# Mutation by mutation: a binder for the DUF6884 domain-containing protein

The target is the DUF6884 domain-containing protein from Capnocytophaga sp. oral taxon 336, possibly one domain of it.

Target sequence: MNCKMRTIVLISCASQKEDSKMEAEKIYKSTLFKKSLAYAKKLKPDAIYILSALHHLLPLDRVTAPYNLTLNTMSKKERTEWGKKVVEQLKQVANLEKDTFVVLAGENYLTPIQSHLKHLELPLKGMKIGERLQFLTNKTA

Starting binder sequence: NQEADFQEFLRIFMNMVREQMKKGGASAEAIREEFKDALEEFFEEEGGFTEQQKEAKKEAAMKELEAALAELKKQ

Predicted starting complex, target first:
Amino acid sequence: MNCKMRTIVLISCASQKEDSKMEAEKIYKSTLFKKSLAYAKKLKPDAIYILSALHHLLPLDRVTAPYNLTLNTMSKKERTEWGKKVVEQLKQVANLEKDTFVVLAGENYLTPIQSHLKHLELPLKGMKIGERLQFLTNKTA
Amino acid sequence: NQEADFQEFLRIFMNMVREQMKKGGASAEAIREEFKDALEEFFEEEGGFTEQQKEAKKEAAMKELEAALAELKKQ
Repeated sequence: MNCKMRTIVLISCASQKEDSKMEAEKIYKSTLFKKSLAYAKKLKPDAIYILSALHHLLPLDRVTAPYNLTLNTMSKKERTEWGKKVVEQLKQVANLEKDTFVVLAGENYLTPIQSHLKHLELPLKGMKIGERLQFLTNKTA
Repeated sequence: NQEADFQEFLRIFMNMVREQMKKGGASAEAIREEFKDALEEFFEEEGGFTEQQKEAKKEAAMKELEAALAELKKQ
């Protein structure tokens, strides 16, 4: 285990997807997702992962088939179970005590995982979806 | 309240449309696609709308967008 602190960005997925399997970073058609990814890359983090409703912690370059599942329609119990799986996967690729997590996600994706992350940055905190879109547009212009 | 949240979303997005049109370079088609995506994202995140409510609000929002696009082209 190395002692170096890393910055890891987590971006929530979107429901609208391309028609065929491709790398995860390319499959989401959402403007909000695309702007979030662009902003994430400008931060020059050590890693970027997608918070996928179906695949949990999803690397950008993983080839993924289109799917139709969202946390926004899940029960609280289902979101909690989803969050546990994400945290277990994060433990395999990150240090939850030392790494900084920048989360670009709505509340339904954030809430199930936020208490497990020691160093958390929330650039979009308190913003509704329109405000998040405006902020990201300004930051990536 | 979900109606207030929708109206605030719409106000913010229409302001962004005005800024994007003043800067130039963005086509009306690109703006329409971005708006449709943003509406879908809003309804996915904000539960509590029936399918009938969503369709009515999408139609009204698109009419407001078209009026704004038409007004800005006159300048």

Every structure and every change in binding described here is computed, not measured.

## Alanine in place of Glu45

Glu45 sits on the binder's second helix, and the starting design serves as the first running best. Is the variant with alanine in place of Glu45 a weaker or stronger partner for the target?

Result: Weaker, it appears, by a plain margin in the prediction. Glu45 forms a salt bridge with the target's Arg132. Alanine has no charge to offer and only grazes the target's Ile129. Losing that charge pairing is a likely reason for the predicted drop. The running best keeps Glu45.

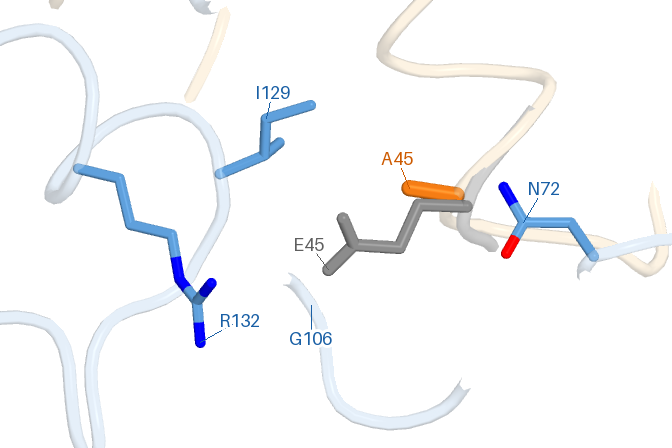
Alanine in place of Glu45, with the old side chain in gray, the new one in orange, and the target's Asn72, Gly106, Ile129 and Arg132 in blue. In every panel, a dashed line is a polar contact in that particular model; the text follows the consensus of the predictions, so the two can differ.

## Arginine in place of Phe42

Phe42 is also on the second helix. What does arginine in place of Phe42 do to the binder's affinity for the target?

Result: Nothing meaningful; predicted affinity holds steady. Phe42 lies against the target's Ile129, a greasy match that arginine mostly gives up. Meanwhile the binder's Glu46 picks up contacts with Lys128 and Ile129 of the target, including a hydrogen bond to the backbone of Ile129. Those new contacts may offset the lost one. The mutation is not carried forward.

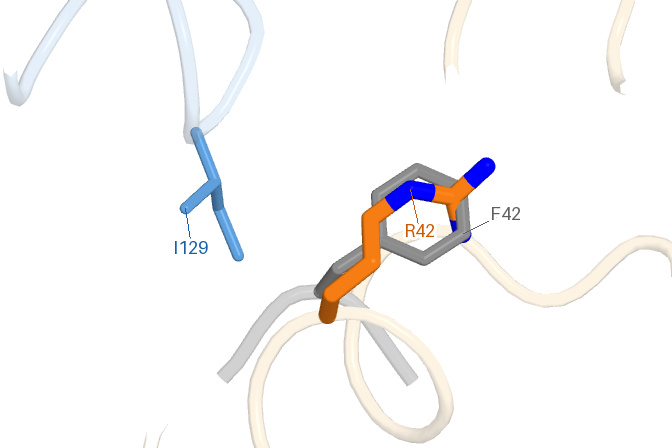
Arginine in place of Phe42, shown with the target's Ile129.

## Isoleucine in place of Met16

Met16 is on the first helix. Thinking about isoleucine in place of Met16 for the binder: is it worth it?

Result: Probably, yes. A plain gain in binding is predicted. Both the old and the new side chain rest on the target's Leu133, so a greasy contact is kept. The visible differences lie on the second helix, where Glu34 now hydrogen-bonds to the target's Thr31, Asp37 forms a salt bridge with Lys29, and Glu45 also touches Ile129. The gain plausibly comes with these added contacts, though why this mutation brings them is not clear. Ile16 joins the running best.

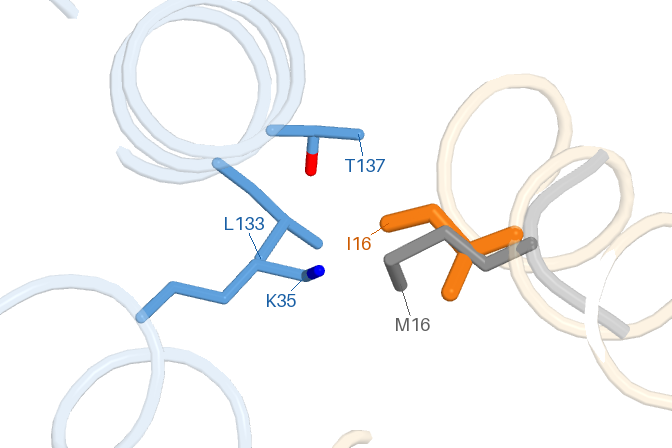
Isoleucine in place of Met16, with the old binder laid onto the new pose and the target's Lys35, Leu133 and Thr137 drawn.

## Lysine in place of Glu19

Glu19 lies further along the first helix. Does binding survive lysine in place of Glu19 intact?

Result: Yes, intact, according to the prediction. Neither glutamate nor lysine keeps any steady contact with the target. Even a full reversal of charge probably matters little at a position that does not reach the other protein. Glu19 stays in the running best.

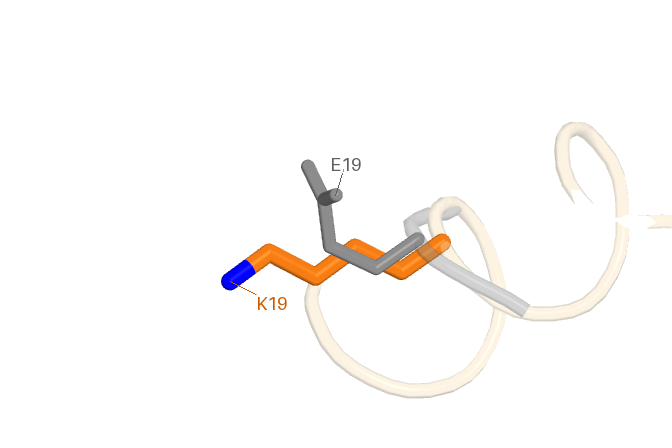
Lysine in place of Glu19, where no target residue is close enough to be drawn.

## Threonine in place of Ser27

Ser27 is in the loop between the binder's first two helices. Assume threonine were introduced in place of Ser27. Is binding to the target predicted to drop?

Result: No, it's predicted to stay level. Serine has no steady contact with the target here, and neither does threonine. The mutation adds one small methyl group and keeps the hydroxyl, so a flat result is unsurprising this far from the interface. The running best is unchanged.

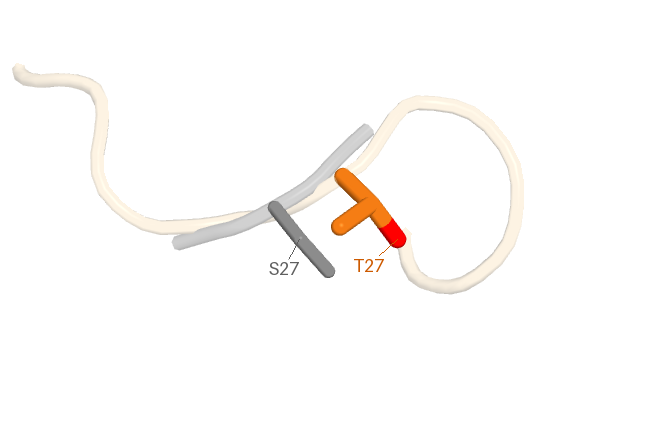
Threonine in place of Ser27, where no target residue is close enough to be drawn.

## Glutamate in place of Ile12, with asparagine in place of Glu46

This variant carries two mutations, one on the first helix and one in the loop after the second. Categorise the pair: affinity-enhancing, affinity-reducing, or affinity-neutral.

Result: Affinity-reducing, and the predicted loss is large. Ile12 lies against the target's Gly130, Leu133 and Gln134. Glutamate keeps only the Gly130 contact and gains a hydrogen bond to the backbone of Glu131, but it also brings its negative charge close to that residue's own. Glu46 touches Ile129, and asparagine loses this. Elsewhere, Glu33 gives up its salt bridge with the target's Lys29. Swapping a greasy side chain for one that repels Glu131 is a plausible cause, but the two mutations are not separated. Neither is carried forward.

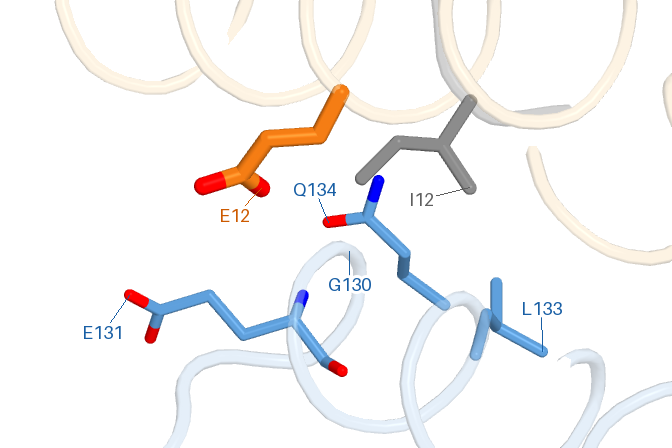
Glutamate in place of Ile12, shown with the target's Gly130, Glu131, Leu133 and Gln134.

## Tryptophan in place of Glu41

Glu41 is on the second helix, one residue before Phe42. Is the variant with tryptophan in place of Glu41 a weaker or stronger partner for the target?

Result: Weaker, it appears, and by a large predicted margin. Glu41 hydrogen-bonds to the target's Ser30 and leans on Leu32 and Ile129. Tryptophan keeps both greasy contacts but loses the hydrogen bond. Two neighbors suffer as well: Asp37 loses its salt bridge with Lys29, and Glu44 its hydrogen bond to Thr70. A likely reading is that the bulky ring disturbs the polar contacts around it. Glu41 stays.

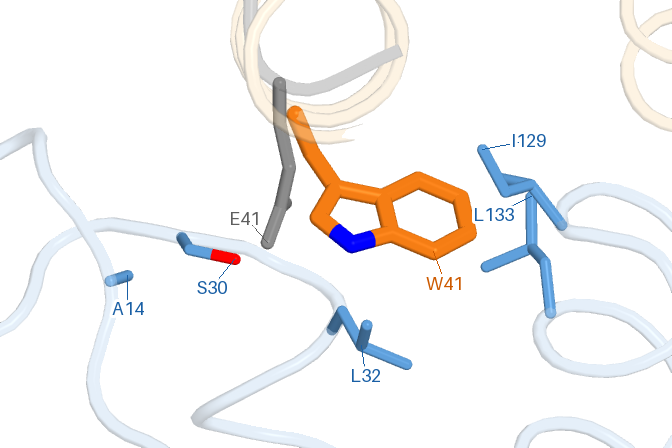
Tryptophan in place of Glu41, shown with the target's Ala14, Ser30, Leu32, Ile129 and Leu133.

## Tryptophan in place of Phe42

Phe42 comes up again, this time for another aromatic residue. What does tryptophan in place of Phe42 do to the binder's affinity for the target?

Result: Lowers it, plainly, in the prediction. Phenylalanine and tryptophan both rest against the target's Ile129, and no other contact is seen to change. The contacts therefore do not explain the loss. It is a reminder that a larger aromatic ring is not automatically an improvement. Phe42 remains in the running best.

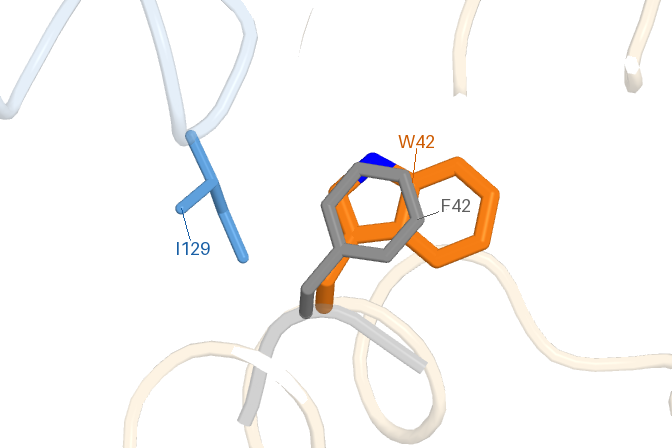
Tryptophan in place of Phe42, shown with the target's Ile129.

## Alanine in place of Glu44

Glu44 sits near the end of the second helix. Thinking about alanine in place of Glu44 for the binder: is it worth it?

Result: Probably not; binding is predicted to fall, by a plain margin. Glu44 hydrogen-bonds to the target's Ser15 and Thr70 and lies against Thr70 and Asn72. In the variant, all that remains is a hydrogen bond from the binder's own backbone to Asn72. Alanine's short, nonpolar side chain cannot replace the lost hydrogen bonds, which probably accounts for the drop. Glu44 is kept.

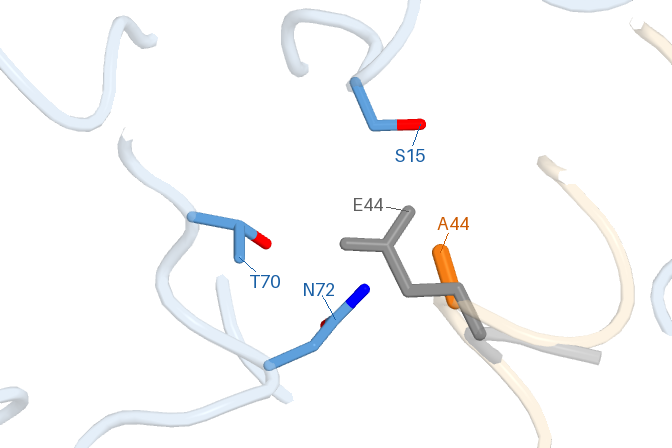
Alanine in place of Glu44, shown with the target's Ser15, Thr70 and Asn72.

## Glutamine in place of Glu33, with leucine in place of Glu44

Both mutations fall on the second helix, and both remove a negative charge. Does binding survive them intact?

Result: No, it weakens plainly, as predicted. Glu33 forms a salt bridge with the target's Lys29, whereas glutamine only brushes against it. At position 44, the hydrogen bonds to Ser15 and Thr70 disappear, and leucine makes only slight contact with Ser15, Asn72 and Thr73. Glu41 also exchanges its hydrogen bond to Ser30 for one to the backbone of Ser15. Uncharged side chains seem a poor trade for these polar contacts, but the pair cannot be split into separate shares of the loss. The running best stands.

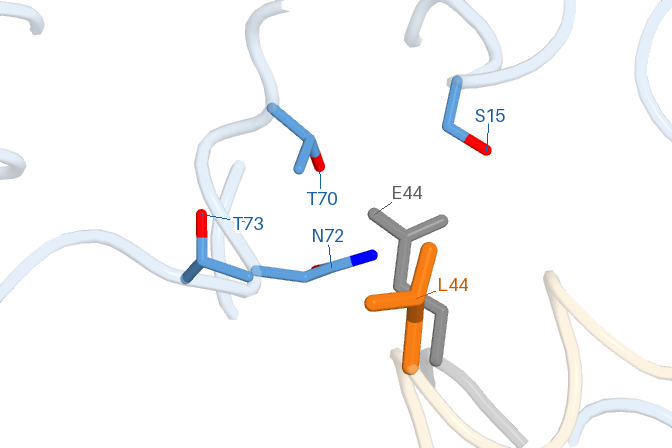
Leucine in place of Glu44, shown with the target's Ser15, Thr70, Asn72 and Thr73.

## Aspartate in place of Glu44

Assume aspartate were introduced in place of Glu44, keeping the charge but shortening the side chain. Is binding to the target predicted to drop?

Result: Yes, it's predicted to drop, by a plain margin. Aspartate still hydrogen-bonds to the target's Ser15, and the binder's backbone at this position bonds to Asn72. The hydrogen bond to Thr70 is gone, perhaps because the side chain is shorter. A new contact between Ile16 and the target's Thr137 does not rescue the prediction. Glu44 stays in the running best.

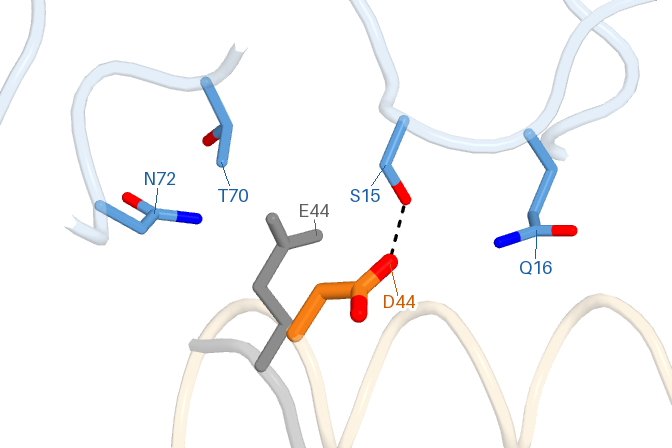
Aspartate in place of Glu44, shown with the target's Ser15, Gln16, Thr70 and Asn72.

## Glycine in place of Asp37, with threonine in place of Glu41

These two positions are one helical turn apart on the second helix. Categorise the pair: affinity-enhancing, affinity-reducing, or affinity-neutral.

Result: Affinity-reducing, with a large loss predicted. Asp37 touches the target's Gln16 and forms a salt bridge with Lys29; glycine has no side chain to do either job. Glu41 loses its hydrogen bond to Ser30, and threonine makes only faint contact with Ser30, Leu32 and Ile129. Glu44 also lets go of Thr70. Removing two acidic side chains together probably strips out much of the polar contact here, but the blame cannot be divided between them. Neither mutation is kept.

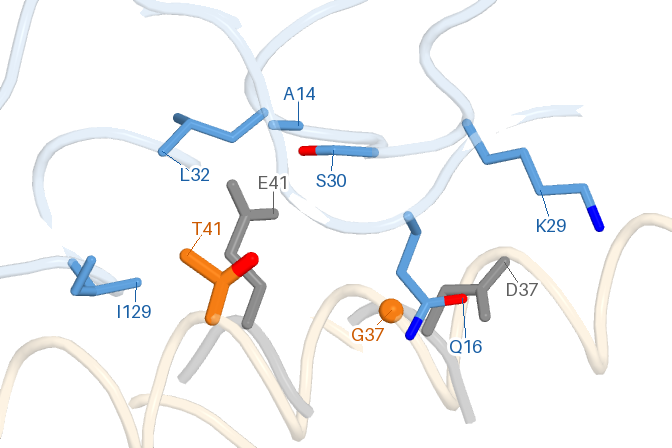
Threonine in place of Glu41 and glycine in place of Asp37, shown with the target's Ala14, Gln16, Lys29, Ser30, Leu32 and Ile129.

## Alanine in place of Glu34, with tyrosine in place of Asp37

Again two mutations share the second helix. Is this variant a weaker or stronger partner for the target?

Result: Stronger, it appears, with a plain gain predicted. Glu34 hydrogen-bonds to the target's Thr31 through its side chain; with alanine, the binder's backbone makes a hydrogen bond to the same residue. Tyrosine gives up the salt bridge with Lys29 but hydrogen-bonds to it, and still lies against Gln16 and Lys29. Glu41 gains a hydrogen bond to the backbone of Leu32, while Glu44 loses its bond to Thr70. Tyrosine's size and polar hydroxyl may suit this patch, though the pair shares any credit. Ala34 and Tyr37 both join the running best.

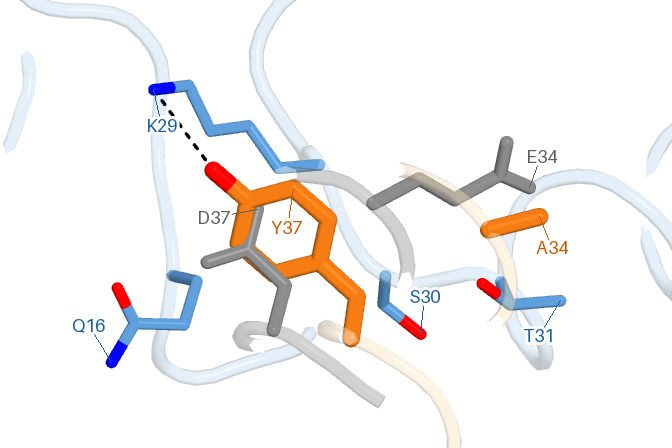
Tyrosine in place of Asp37 and alanine in place of Glu34, shown with the target's Gln16, Lys29, Ser30 and Thr31.

## Aspartate in place of Glu41

What does aspartate in place of Glu41 do to the binder's affinity for the target?

Result: Raises it, plainly, in the prediction. Glu41 now hydrogen-bonds to Ser30 and to the backbone of Thr31 and Leu32 in the target. Aspartate keeps all of these and adds contact with Ile129. Nearby, Tyr37 reaches Ser30, Glu40 touches Gln16, and the backbone at Ala38 hydrogen-bonds to Thr31. The shorter acid may allow a closer fit while keeping its charge. Asp41 joins the running best, alongside Ile16, Ala34 and Tyr37.

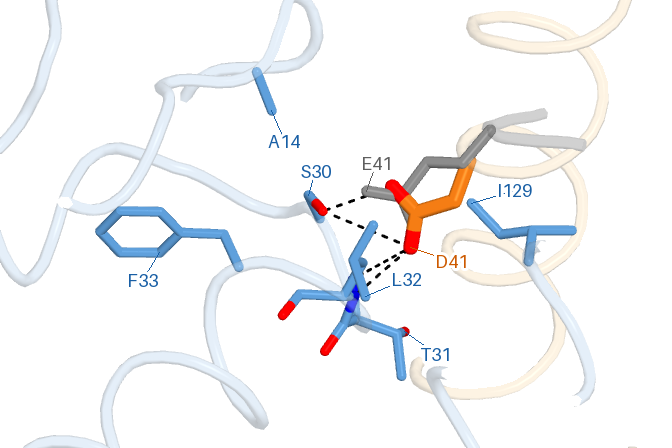
Aspartate in place of Glu41, shown with the target's Ala14, Ser30, Thr31, Leu32, Phe33 and Ile129.

## Lysine in place of Ile12, with threonine in place of Phe13

Two neighboring greasy residues on the first helix become polar together. Thinking about this pair for the binder: is it worth it?

Result: Not for binding; no change is expected. Ile12 rests on the target's Gly130, and lysine does too, while also reaching Glu131. Phe13 touches Thr31 and Leu133, but threonine hardly meets Leu133. Lysine's positive charge is at least compatible with Glu131, which may help balance the contact lost at position 13. The running best keeps Ile12 and Phe13.

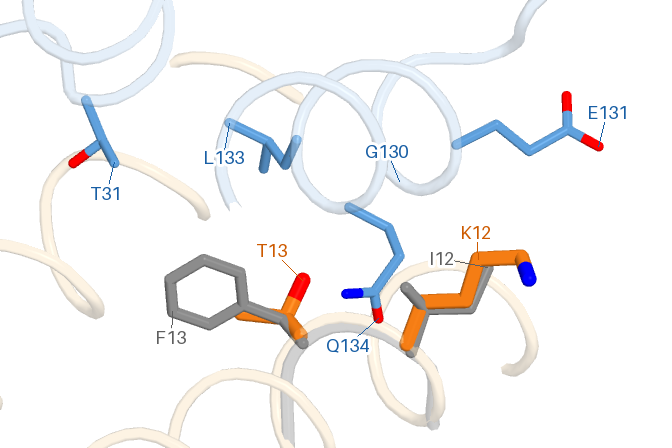
Lysine in place of Ile12 and threonine in place of Phe13, shown with the target's Thr31, Gly130, Glu131, Leu133 and Gln134.

## Aspartate in place of Glu44, with glutamine in place of Glu45

Does binding survive this pair of mutations near the end of the second helix intact?

Result: Yes, intact, in the prediction. Aspartate keeps a hydrogen bond to the target's Ser15, and the backbone bond to Asn72 also persists. Glutamine loses the salt bridge with Arg132 and makes only light contact with Leu32 and Ile129. Aspartate at position 44 is predicted to hurt in the earlier background but not in this pairing; the contacts do not settle why. Neither mutation is carried forward.

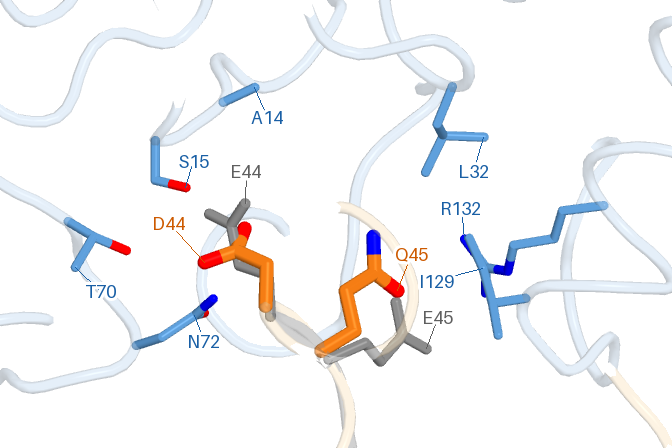
Aspartate in place of Glu44 and glutamine in place of Glu45, shown with the target's Ala14, Ser15, Leu32, Thr70, Asn72, Ile129 and Arg132.

## Isoleucine in place of Asp5, with serine in place of Glu45

One mutation is near the start of the first helix, the other near the end of the second. Assume both were introduced. Is binding to the target predicted to drop?

Result: No, it's predicted to stay level. Asp5 has a salt bridge with the target's Lys128 that isoleucine cannot form. Glu45 has one with Arg132 that serine cannot form, although serine still touches Ile129. Two charge pairs vanish without a predicted penalty, and the contacts do not show what compensates. The running best keeps both acids.

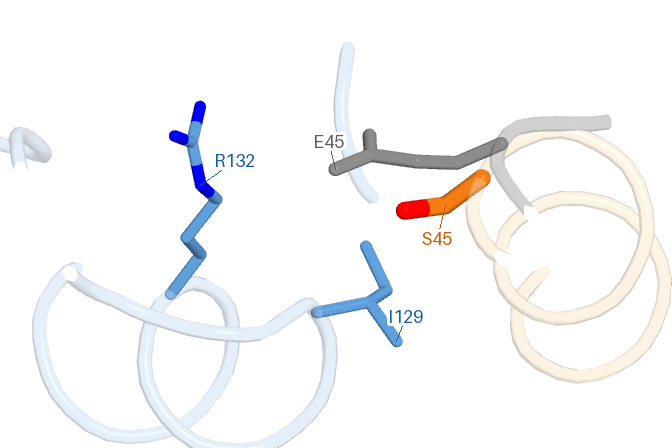
Serine in place of Glu45, shown with the target's Ile129 and Arg132.

## Aspartate in place of Phe13, with leucine in place of Ile16

Both positions are on the first helix. Categorise the pair: affinity-enhancing, affinity-reducing, or affinity-neutral.

Result: Affinity-neutral, by prediction. Phe13 loses its contact with the target's Thr31, and aspartate comes only marginally near Leu133. Leucine keeps Ile16's contacts with Leu133 and Gln134 and adds Thr137, while Ile12 also reaches Gln134. Leucine's similar size and greasy character may help hold this side of the interface. Neither mutation is kept.

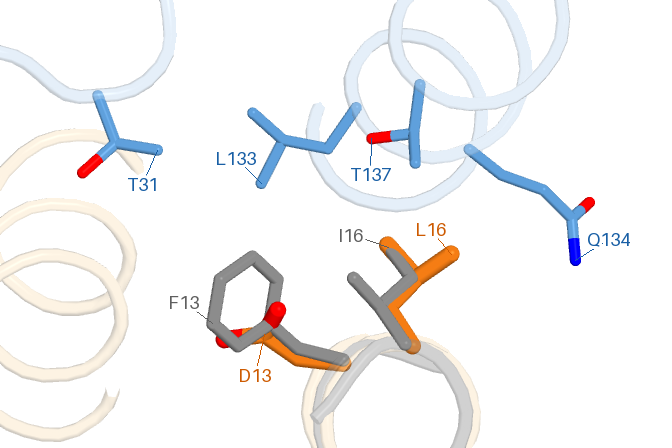
Leucine in place of Ile16 and aspartate in place of Phe13, shown with the target's Thr31, Leu133, Gln134 and Thr137.

## Leucine in place of Phe13

Is the variant with leucine in place of Phe13 a weaker or stronger partner for the target?

Result: Apparently neither; predicted binding is about the same. Phe13 touches the target's Thr31 and Leu133, whereas leucine has no steady contact with the target. The phenylalanine contact therefore seems to contribute little that the rest of the interface cannot cover. Phe13 stays in the running best.

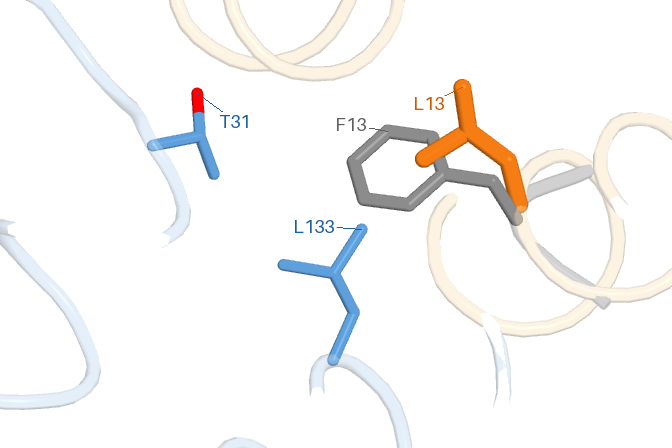
Leucine in place of Phe13, shown with the target's Thr31 and Leu133.

## Which design comes out on top?

The overall best is the starting design with isoleucine in place of Met16, alanine in place of Glu34, tyrosine in place of Asp37 and aspartate in place of Glu41. Its predicted binding is far better than that of the starting design; whether it binds in reality is unknown.

Final binder sequence: NQEADFQEFLRIFMNIVREQMKKGGASAEAIREAFKYALEDFFEEEGGFTEQQKEAKKEAAMKELEAALAELKKQ

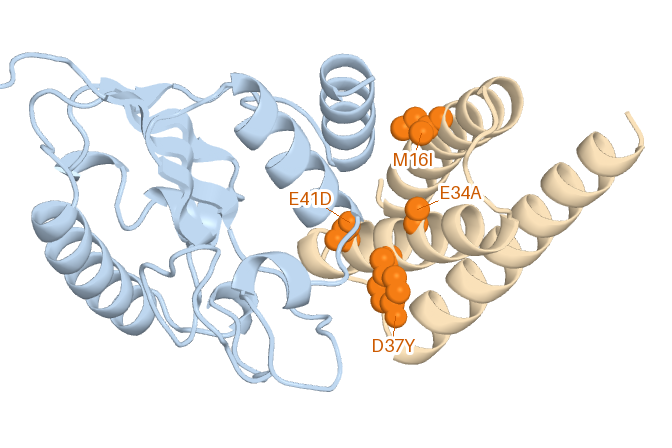
The whole final complex, with the target in pale blue, the binder in pale orange, and the side chains that differ from the start as orange spheres.

## What does this target want from a binder?

The predictions favor a second helix that offers polar side chains to the target's stretch from Lys29 to Leu32. Position 41 is the clearest case: a short acid does best, glutamate is serviceable, and tryptophan is heavily penalized. Threonine also fares badly there, though only alongside glycine at position 37. At position 37, tyrosine looks favorable, but its gain is shared with alanine at position 34.

Near the target's Ser15 and Asn72, glutamate at position 44 is the safest choice. Alanine and aspartate each lower predicted binding in the earlier background, and leucine does so alongside a second change. Aspartate becomes tolerable in the later design, when paired with glutamine at position 45. An acid at position 45 can pair with Arg132, but its value also depends on background: losing it alone hurts early, while later paired losses do not.

On the first helix, the predictions favor a greasy residue at position 16, against Leu133. Isoleucine beats methionine, and leucine appears acceptable in a pair. Position 12 accepts isoleucine, and apparently lysine, while glutamate beside the target's Glu131 is a risk, though it was tried only with a second mutation. Position 13 is forgiving, and the salt bridge from position 5 to Lys128 appears dispensable in the one pairing that removes it.

At position 42, against Ile129, phenylalanine is a sound default: arginine is tolerated, but tryptophan is predicted to weaken binding. Positions 19 and 27 do not touch the target, and the mutations there leave predicted binding unchanged. The broad advice is to keep the acids that meet the target's polar and positive groups, avoid bulk at position 41, and keep negative charge away from Glu131.